# Reading a Tryptophan-Lined Site on a DUF4262 Domain Protein

A tryptophan in the middle of the target's first helix gives this site its character: a broad, flat, greasy ring whose edge can also form a hydrogen bond. The target is a DUF4262 domain-containing protein from Alphaproteobacteria, and the binder is a small helical minibinder. Every structure and outcome described here is a model's computed prediction: plausible, but untested by experiment.

Target sequence: MSFWKAWRSWRRDAAAQPDPAMLAIAEAISRNLAILGLFVDSKQYGRGFFEIKASTSPRLITTPDGTEASGIALLLAGGYEPPTLVFEQINSLQRGLGRAMVEVVIAGVKERPGAFGRLRVNDLSPRLQDGRRWWEHVAAAHPEFEWVITHEEPFGSAPPT

Starting design: MTDEIAERLLDEFFKELGIDEEDAYEIKKKFYKASKRKRKKIFKVLSRGIDMADDGSKDKYEVYRAFLDMVLHRYLGI

The predicted pose of the binder on its target:
């Protein structure tokens, strides 16, 4: 079987049989973000991997340097051990919306207690000088999870920029 | 600069997933034809995949597959 035939078969099989807990959480998170008034997109990769983007913009602008929109980007890594939800990006132009987006995401995770043992923050916004402190306050409010709060380098041991 | 690092990351994925040089060449060709903005997004996705694979996953192969599929499907139209 050619590599690409096997790859497309894997993609098809995974899409047909999603991890039920991860699908349920992805749907709950998407619903909760939509209730906040955000445009939401959810995509599945593999059985237990979901990418969710939500934004006040219909173009789903979620980057920290976007001045036009607030948004959040998530990776549900259910195939990971332990299963991990990743906060990839967050940007808010409105007071309190950033925390609200995070809280409704966590509420969605809690609809399946124990499905995620780890919440990871991959903050890609170096301009948020208090970003680690902000996330530490969020983590303190949800102590039942193992929190991993990182300040990411672009590639492994690459020189600092 | 990030393009060169992204290519090295792609090579890591190809190695872990057993993707031969001919298929790897086709993926790299599509990578370099993508816009600069897409190439930067691809770099960030590949970096995330490496970090997660190194962070103690039991099934590194599934992590590499999922993240490469995200690149192929979302950004390269495969």
């Amino acid at each position: 079987m050619s590599f690409w035939k096997a790859w497309r078969s894997w993609r098809r099989d995974a899409a047909a049989q999603p991890d039920p807990a991860m699908l349920a959480i992805a749907e709950a998170i998407s619903r909760n973000l939509a209730i906040l008034g955000l445009f939401v997109d959810s995509k599945q990769y593999g059985r237990g991997f979901f990418e969710i983007k939500a934004s006040t913009s219909p173009r789903l602008i979620t980057t920290p340097d976007g001045t036009e929109a607030s948004g959040i980007a998530l990776l549900l890594a259910g195939g990971y051990e332990p299963p991990t939800l990743v906060f990839e990006q967050i940007n808010s132009l409105q007071r309190g919306l950033g925390r609200a987006m995070v809280e409704v995401v966590i509420a969605g995770v809690k609809e399946r207690p124990g499905a995620f043992g780890r919440l990871r923050v991959n903050d890609l916004s170096p301009r948020l000088q208090d970003g680690r402190r902000w996330w530490e306050h969020v983590a303190a409010a949800h102590p039942e999870f193992e929190w991993v709060i990182t300040h990411e380098e672009p590639f492994g041991s690459a020189p600092p920029t | 600069m990030t393009d060169e690092i992204a290519e090295r990351l792609l090579d890591e994925f190809f190695k872990e997933l057993g993707i031969d040089e001919e298929d790897a060449y086709e993926i790299k060709k599509k990578f370099y034809k993508a816009s600069k903005r897409k190439r930067k997004k691809i770099f960030k996705v590949l970096s995330r995949g490496i970090d997660m694979a190194d962070d103690g996953s039991k099934d590194k192969y599934e992590v590499y597959r999922a993240f490469l599929d995200m690149v192929l499907h979302r950004y390269l139209g495969i």

That tryptophan is W7 of the target. W4 and W10 flank it, with F3 and R11 close by. Next to this helix lies a strand surface with a greasy patch (Y45, F49, L75) and charged residues (K43, E51, K53, E88). Further along are Y80, R120 and a loop containing E152 and F155.

In the starting design, the binder's last helix covers much of this surface. Its R65, L68, D69 and L72 meet the tryptophans, while A66, F67, M70 and R74 face the strands. The third helix reaches toward Y80, E88 and F155. Each mutant below is built on the running best and compared with it.

## 1. F43K

The mutant carries one replacement, F43K, in the binder's third helix. It is favored by the calculation and becomes the running best. F43 rests against the target's P154 and F155, whereas K43 has no steady target contact. Elsewhere, the binder's D51 gains a salt bridge with the target's R120. The lost contact cannot explain the gain; perhaps a charged side chain simply suits this watery edge better than an exposed phenylalanine.

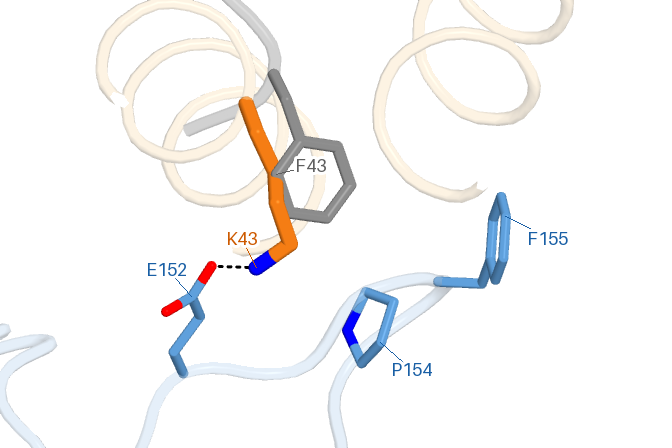
F43K, with the old side chain in gray, the new one in orange and the target's E152, P154 and F155 in blue. Throughout, dashed lines are the polar contacts of just the one model drawn; the text counts only contacts that most of the models share.

## 2. G56A, R65Q, D69N

This mutant combines G56A in the loop before the last helix with R65Q and D69N in that helix. The calculation disfavors it, so the running best stays. Before the change, R65 lies against the target's W7 and W10, and D69 hydrogen-bonds to W7 and forms a salt bridge with R11. G56 has only a marginal contact with E81. The model finds no reliable placement for the mutant, so its new contacts cannot be read. One likely cost is the negative charge that D69 offers R11, which asparagine lacks.

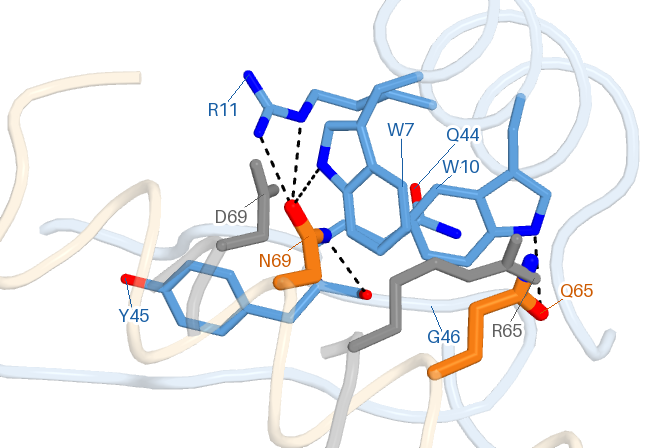
D69N and R65Q beside the target's W7, W10, R11, Q44, Y45 and G46.

## 3. K44N, L72F, I78L

The replacements are K44N in the third helix, L72F in the last helix and I78L at the C-terminal end. Predicted affinity increases, and all three carry forward. F72 keeps L72's contacts with the target's W4 and W7 and adds F3. L78 lies against W4 and its backbone hydrogen-bonds to R11. N44 trades K44's bond to the backbone of E88 for one to E153. The binder also shifts, and D23 loses W4. Phenylalanine's larger aromatic face may suit this cluster of rings, but the mutant does not isolate its effect.

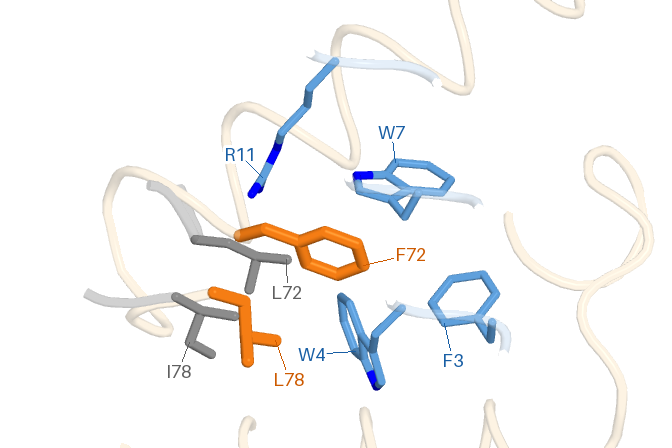
L72F and I78L beside the target's F3, W4, W7 and R11.

## 4. D55S, F67I, L68A

Here D55S changes the end of the third helix, while F67I and L68A change the last one. Predicted affinity is far lower, and the running best is kept. D55 hydrogen-bonds to the target's Y80, F67 fills the space against F49 and L75, and L68 covers W7. No trustworthy placement emerges for the mutant. A plausible reason is lost greasy surface, since alanine is much smaller than leucine, though the three replacements cannot be separated.

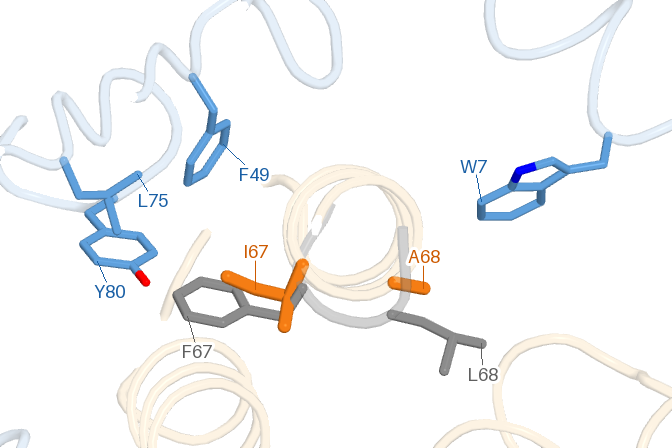
F67I and L68A beside the target's W7, F49, L75 and Y80.

## 5. I27V, R65Y, D69F

I27V lies in the second helix; R65Y and D69F lie in the last. The combination is strongly disfavored by the calculation and is not carried forward. In the running best, I27 touches the target's F3 and W4, R65 lies along W7 and W10, and D69 pairs with R11 while hydrogen-bonding to W7. Again the model settles on no dependable placement. Phenylalanine at 69 can offer neither the charge nor the hydrogen bond, which may account for part of the loss.

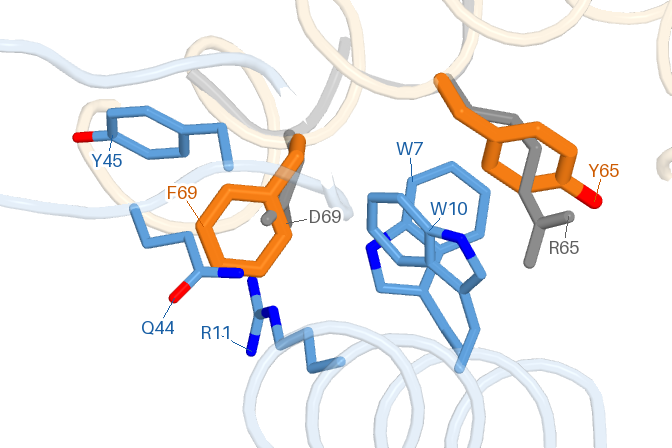
D69F and R65Y, laid onto the earlier design's pose, beside the target's W7, W10, R11, Q44 and Y45.

## 6. R37K, D55E

Both replacements, R37K and D55E, are in the third helix and keep their charge. Predicted affinity is higher, and the mutant becomes the running best. Position 37 has no steady target contact before or after. E55 keeps what D55 has, a hydrogen bond to the target's Y80 and contact with its ring, while N44 loses its bond to E153. The listed contacts therefore do not explain the improvement.

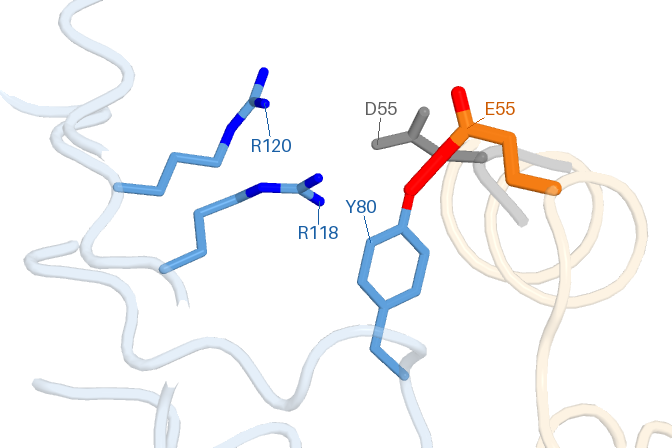
D55E beside the target's Y80, R118 and R120.

## 7. V45E, L68F, Y75N

V45E falls in the third helix, and L68F and Y75N in the last. The calculation disfavors this mutant by a wide margin, so the running best stands. Only L68 has a steady target contact beforehand, with W7. The mutant's placement is too uncertain to interpret. V45 and Y75 may matter to the binder's own packing, where a charged or smaller polar side chain would be a poor substitute, but the contacts do not test that.

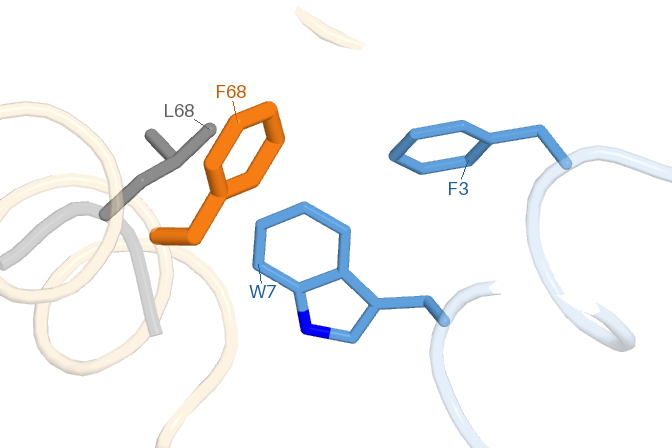
L68F, laid onto the earlier design's pose, beside the target's F3 and W7.

## 8. M1S, M70R, R74N

M1S is at the free N-terminus; M70R and R74N are in the last helix. This mutant is favored by the calculation and carries forward. M70 sits on the target's Y45, F49 and L75. R70 keeps Y45 and L75 and adds salt bridges with E51 and E88. N74 replaces R74's salt bridge to E51 with a hydrogen bond, and position 1 touches nothing steadily. The gain fits a positive charge arriving between two acids, although the replacements come together.

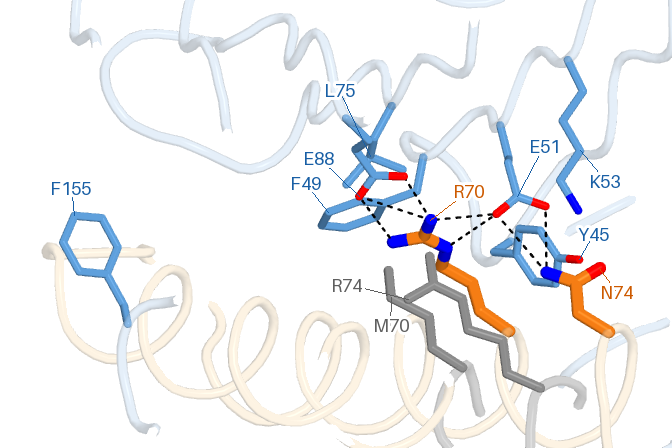
M70R and R74N beside the target's Y45, F49, E51, K53, L75, E88 and F155.

## 9. D51F, E55D, A66M

D51F and E55D are in the third helix, and A66M is in the last. Predicted affinity decreases, and the running best is unchanged. F51 gives up D51's hydrogen bond to the backbone of the target's F155 and rests on R120 instead. D55 retains the salt bridge with R120. M66 still covers Y45 and F49 and now reaches L75, yet V63 and F67 lose F49, and E62 loses its hydrogen bond to W10. The bulk of methionine may crowd its neighbors here.

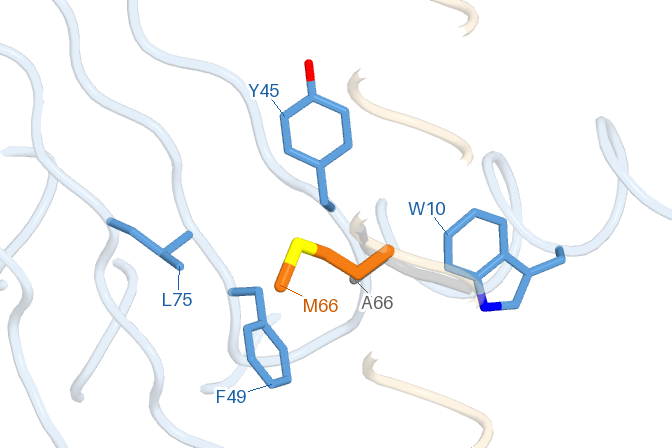
A66M beside the target's W10, Y45, F49 and L75.

## 10. F72L, N74M

Both replacements, F72L and N74M, sit in the last helix. Predicted affinity drops greatly, so neither is kept. L72 still covers the target's W4 and W7. M74 loses N74's hydrogen bond to E51 and only grazes E51 and Y45. Nearby, D69 lets go of Y45 and its packing against R11, and E62 loses W10. Methionine is a poor partner for an acid, but this pair cannot show which replacement costs more.

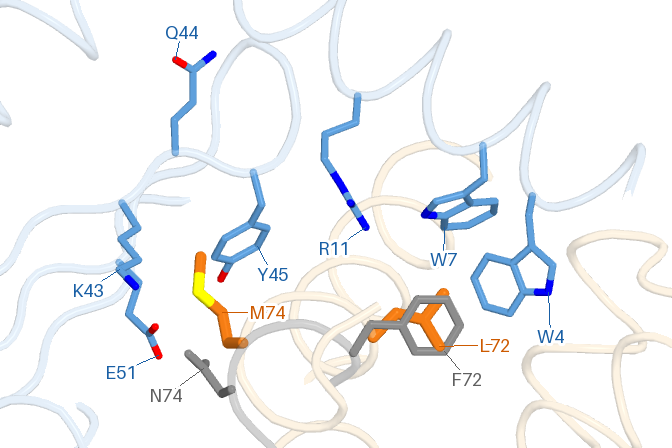
F72L and N74M beside the target's W4, W7, R11, K43, Q44, Y45 and E51.

## 11. I5K, S47K

I5K lies in the first helix and S47K in the third. Predicted affinity is essentially unchanged, and the running best stays. I5 has only a faint contact with the target's S157, which K5 lacks. S47 hydrogen-bonds to the backbone of F155, and K47 does not. The loss of that bond without a clear penalty suggests that it contributes little in the model.

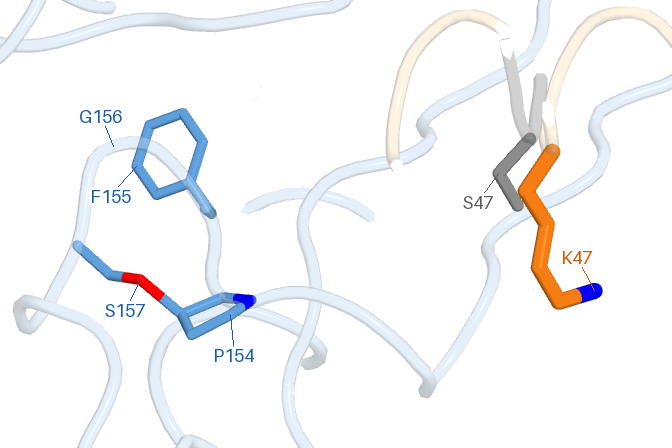
S47K beside the target's P154, F155, G156 and S157.

## 12. N74R

The single replacement is N74R, in the last helix. The calculation neither favors nor disfavors it appreciably, so N74 remains. In place of N74's hydrogen bond to the target's E51, R74 forms salt bridges with D41 and E51. It also sits close to K53, which carries the same charge. That repulsion may offset the added attraction.

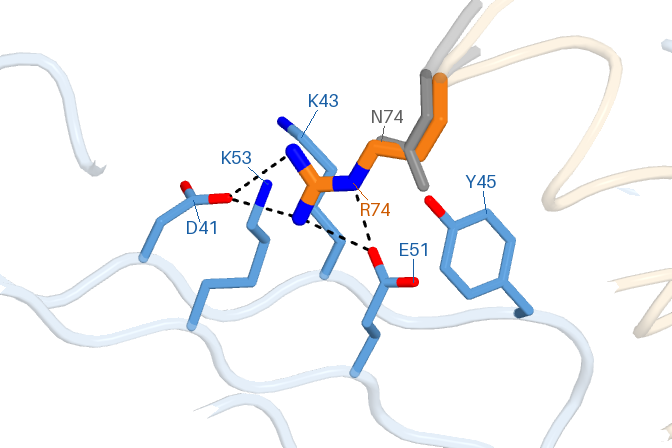
N74R beside the target's D41, K43, Y45, E51 and K53.

## 13. I19L, M52F, R65L

The replacements are I19L in the loop after the first helix, M52F in the third helix and R65L in the last. Predicted affinity holds about level, and the running best is retained. L19 still meets the target's F3. F52 spreads from Y80 onto A77, T84 and V86. L65 gives up W7 but keeps W10 and reaches F3. Meanwhile, L17 and L68 lose W7, while L78 gains it. New greasy contacts and lost ones may roughly cancel.

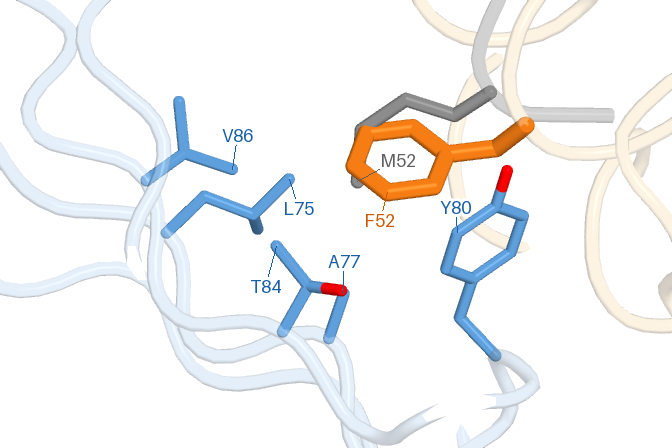
M52F beside the target's L75, A77, Y80, T84 and V86.

## 14. S35D

S35D changes a loop between the binder's second and third helices. The outcome is practically level with the running best, which remains in place. Neither S35 nor D35 has a steady target contact. E62 loses its hydrogen bond to the target's W10, with no clear effect on the prediction. Distance from the target is the simplest explanation for the small effect.

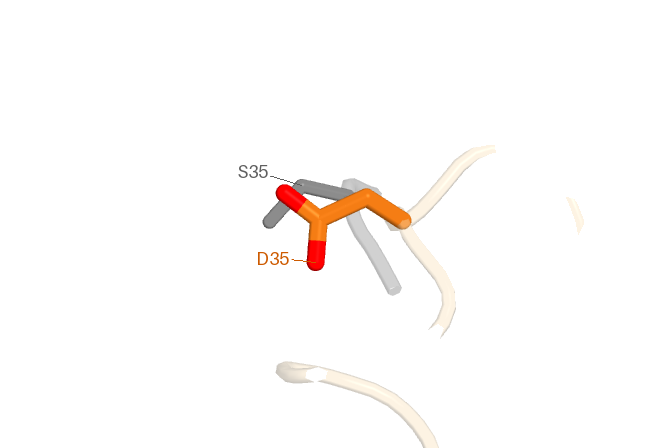
S35D, with no target residue close enough to be drawn.

## 15. L9Q, R70E

L9Q is in the first helix and R70E in the last. The calculation strongly disfavors the pair, and the running best stays. Position 9 has no steady target contact in either version. R70 bridges to the target's E51 and E88 and covers Y45 and L75, whereas E70 keeps only Y45. Small gains by R48 and M52 on F155 do not make up the difference. A negative charge near two acids is a likely cause, though L9Q may contribute.

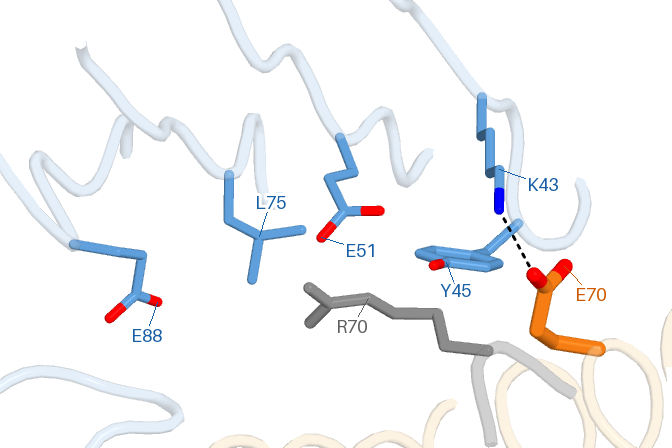
R70E beside the target's K43, Y45, E51, L75 and E88.

## 16. R65K, A66L, F67G

R65K, A66L and F67G are consecutive in the last helix. Predicted affinity is much lower, and none is adopted. K65 keeps the target's W7 and W10, and L66 keeps Y45 and F49. G67, however, has no side chain to fill F67's place against F49 and L75. V63 also loses F49. The empty space at 67 is the most visible defect, but its share of the loss is not isolated.

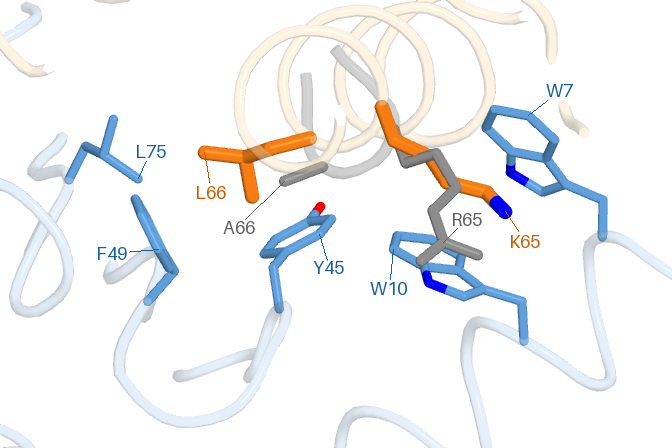
A66L and R65K beside the target's W7, W10, Y45, F49 and L75.

## 17. N44Y, R48L, H73D

N44Y and R48L are in the third helix, and H73D is in the last. Predicted affinity increases, and the mutant becomes the running best. N44 only grazes the target's L124 and P154; Y44 hydrogen-bonds to E88 and lies against E88, N122 and E153. L48 makes light contacts, as R48 does. D73 keeps Y45, adding a hydrogen bond, and forms a salt bridge with K43. The opposite charges at D73 and K43 offer one reason for the gain, with credit still shared.

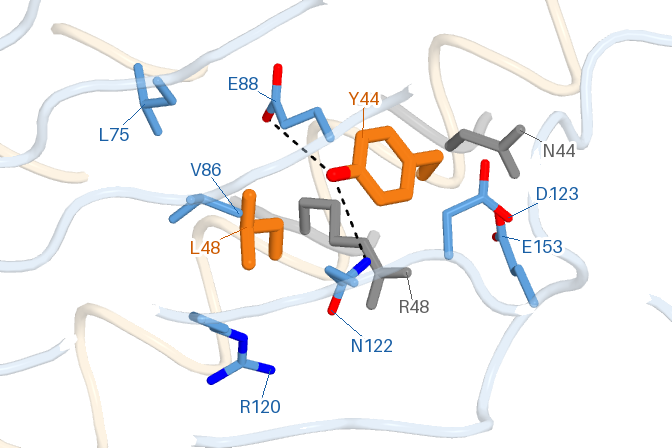
R48L and N44Y beside the target's L75, V86, E88, R120, N122, D123 and E153.

## 18. R65L, R70S, L78Q

R65L and R70S are in the last helix, and L78Q is at the C-terminal end. This mutant is heavily disfavored by the calculation, leaving the running best in place. L65 keeps the target's W7 and W10 and adds F3. S70 retains Y45 but loses L75 and the salt bridges to E51 and E88. Q78 moves from W4 to W7 and loses the backbone hydrogen bond to R11. The missing positive charge at 70 is a plausible contributor.

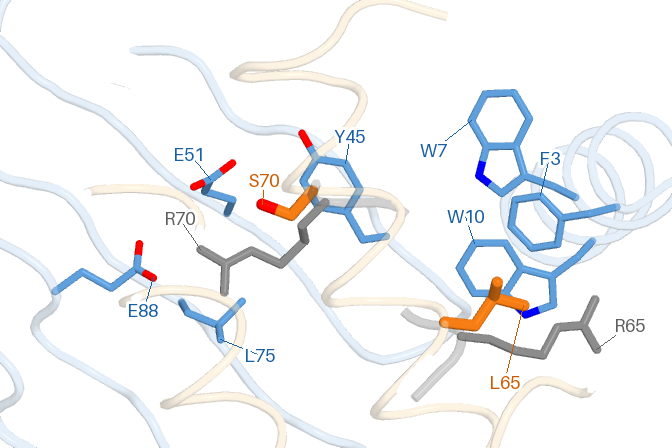
R70S and R65L beside the target's F3, W7, W10, Y45, E51, L75 and E88.

## 19. I5E, I19V, F67M

I5E is in the first helix, I19V in the loop that follows it and F67M in the last helix. Predicted affinity is higher, and all three are kept. Position 5 has no steady target contact, and V19 still meets the target's F3. M67 covers F49 and L75 just as F67 does. M52 gains F49 and E62 regains its hydrogen bond to W10, while E55 loses its salt bridge with R120. Methionine's flexibility may help it fit, but the replacements are not separated.

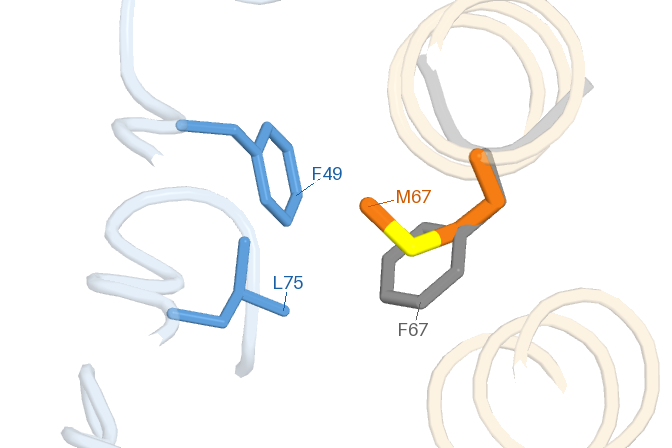
F67M beside the target's F49 and L75.

This last mutant is the overall best, and its predicted affinity is far higher than that of the starting design.

Final design: STDEEAERLLDEFFKELGVDEEDAYEIKKKFYKASKKKRKKIKYVLSLGIDMADEGSKDKYEVYRAMLDRVFDNYLGL

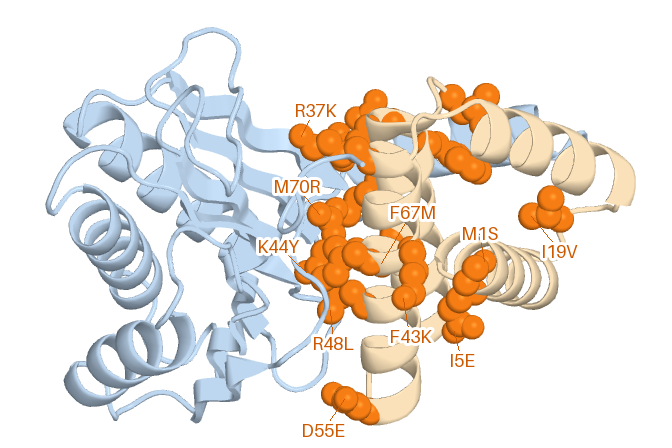
The whole final complex, with the target in pale blue, the binder in pale orange and the side chains that differ from the start shown as orange spheres.

## What this target wants from a binder

The predictions favor a last helix that is greasy on one side and carefully charged on the other. Against the target's F3, W4 and W7, they favor leucine at 68 and phenylalanine at 72, with leucine at 78 meeting W4. D69 deserves to stay acidic, facing W7 and R11: both mutants that change it do worse, though always alongside other replacements. R65 suits W7 and W10, but leucine there is tolerated in one combination.

Against Y45, F49 and L75, position 66 favors small alanine. Position 67 needs a side chain with reach, such as phenylalanine or methionine; glycine and isoleucine appear only in mutants that fare badly.

Charge matters most clearly at 70. Arginine there faces E51 and E88, and both mutants that remove it are strongly disfavored, though neither isolates it. Aspartate at 73 complements K43. At 74, asparagine and arginine are predicted to be equivalent, while methionine appears only in a poor pair.

On the third helix, tyrosine at 44 suits E88 and N122, and glutamate at 55 suits Y80, with support from favorable combinations. Position 43 does better with lysine than phenylalanine, a result that stands on its own. Position 35, away from the target, tolerates change.

What to avoid is acid beside E51 and E88, lost volume over F49 and L75, and extra bulk at 66.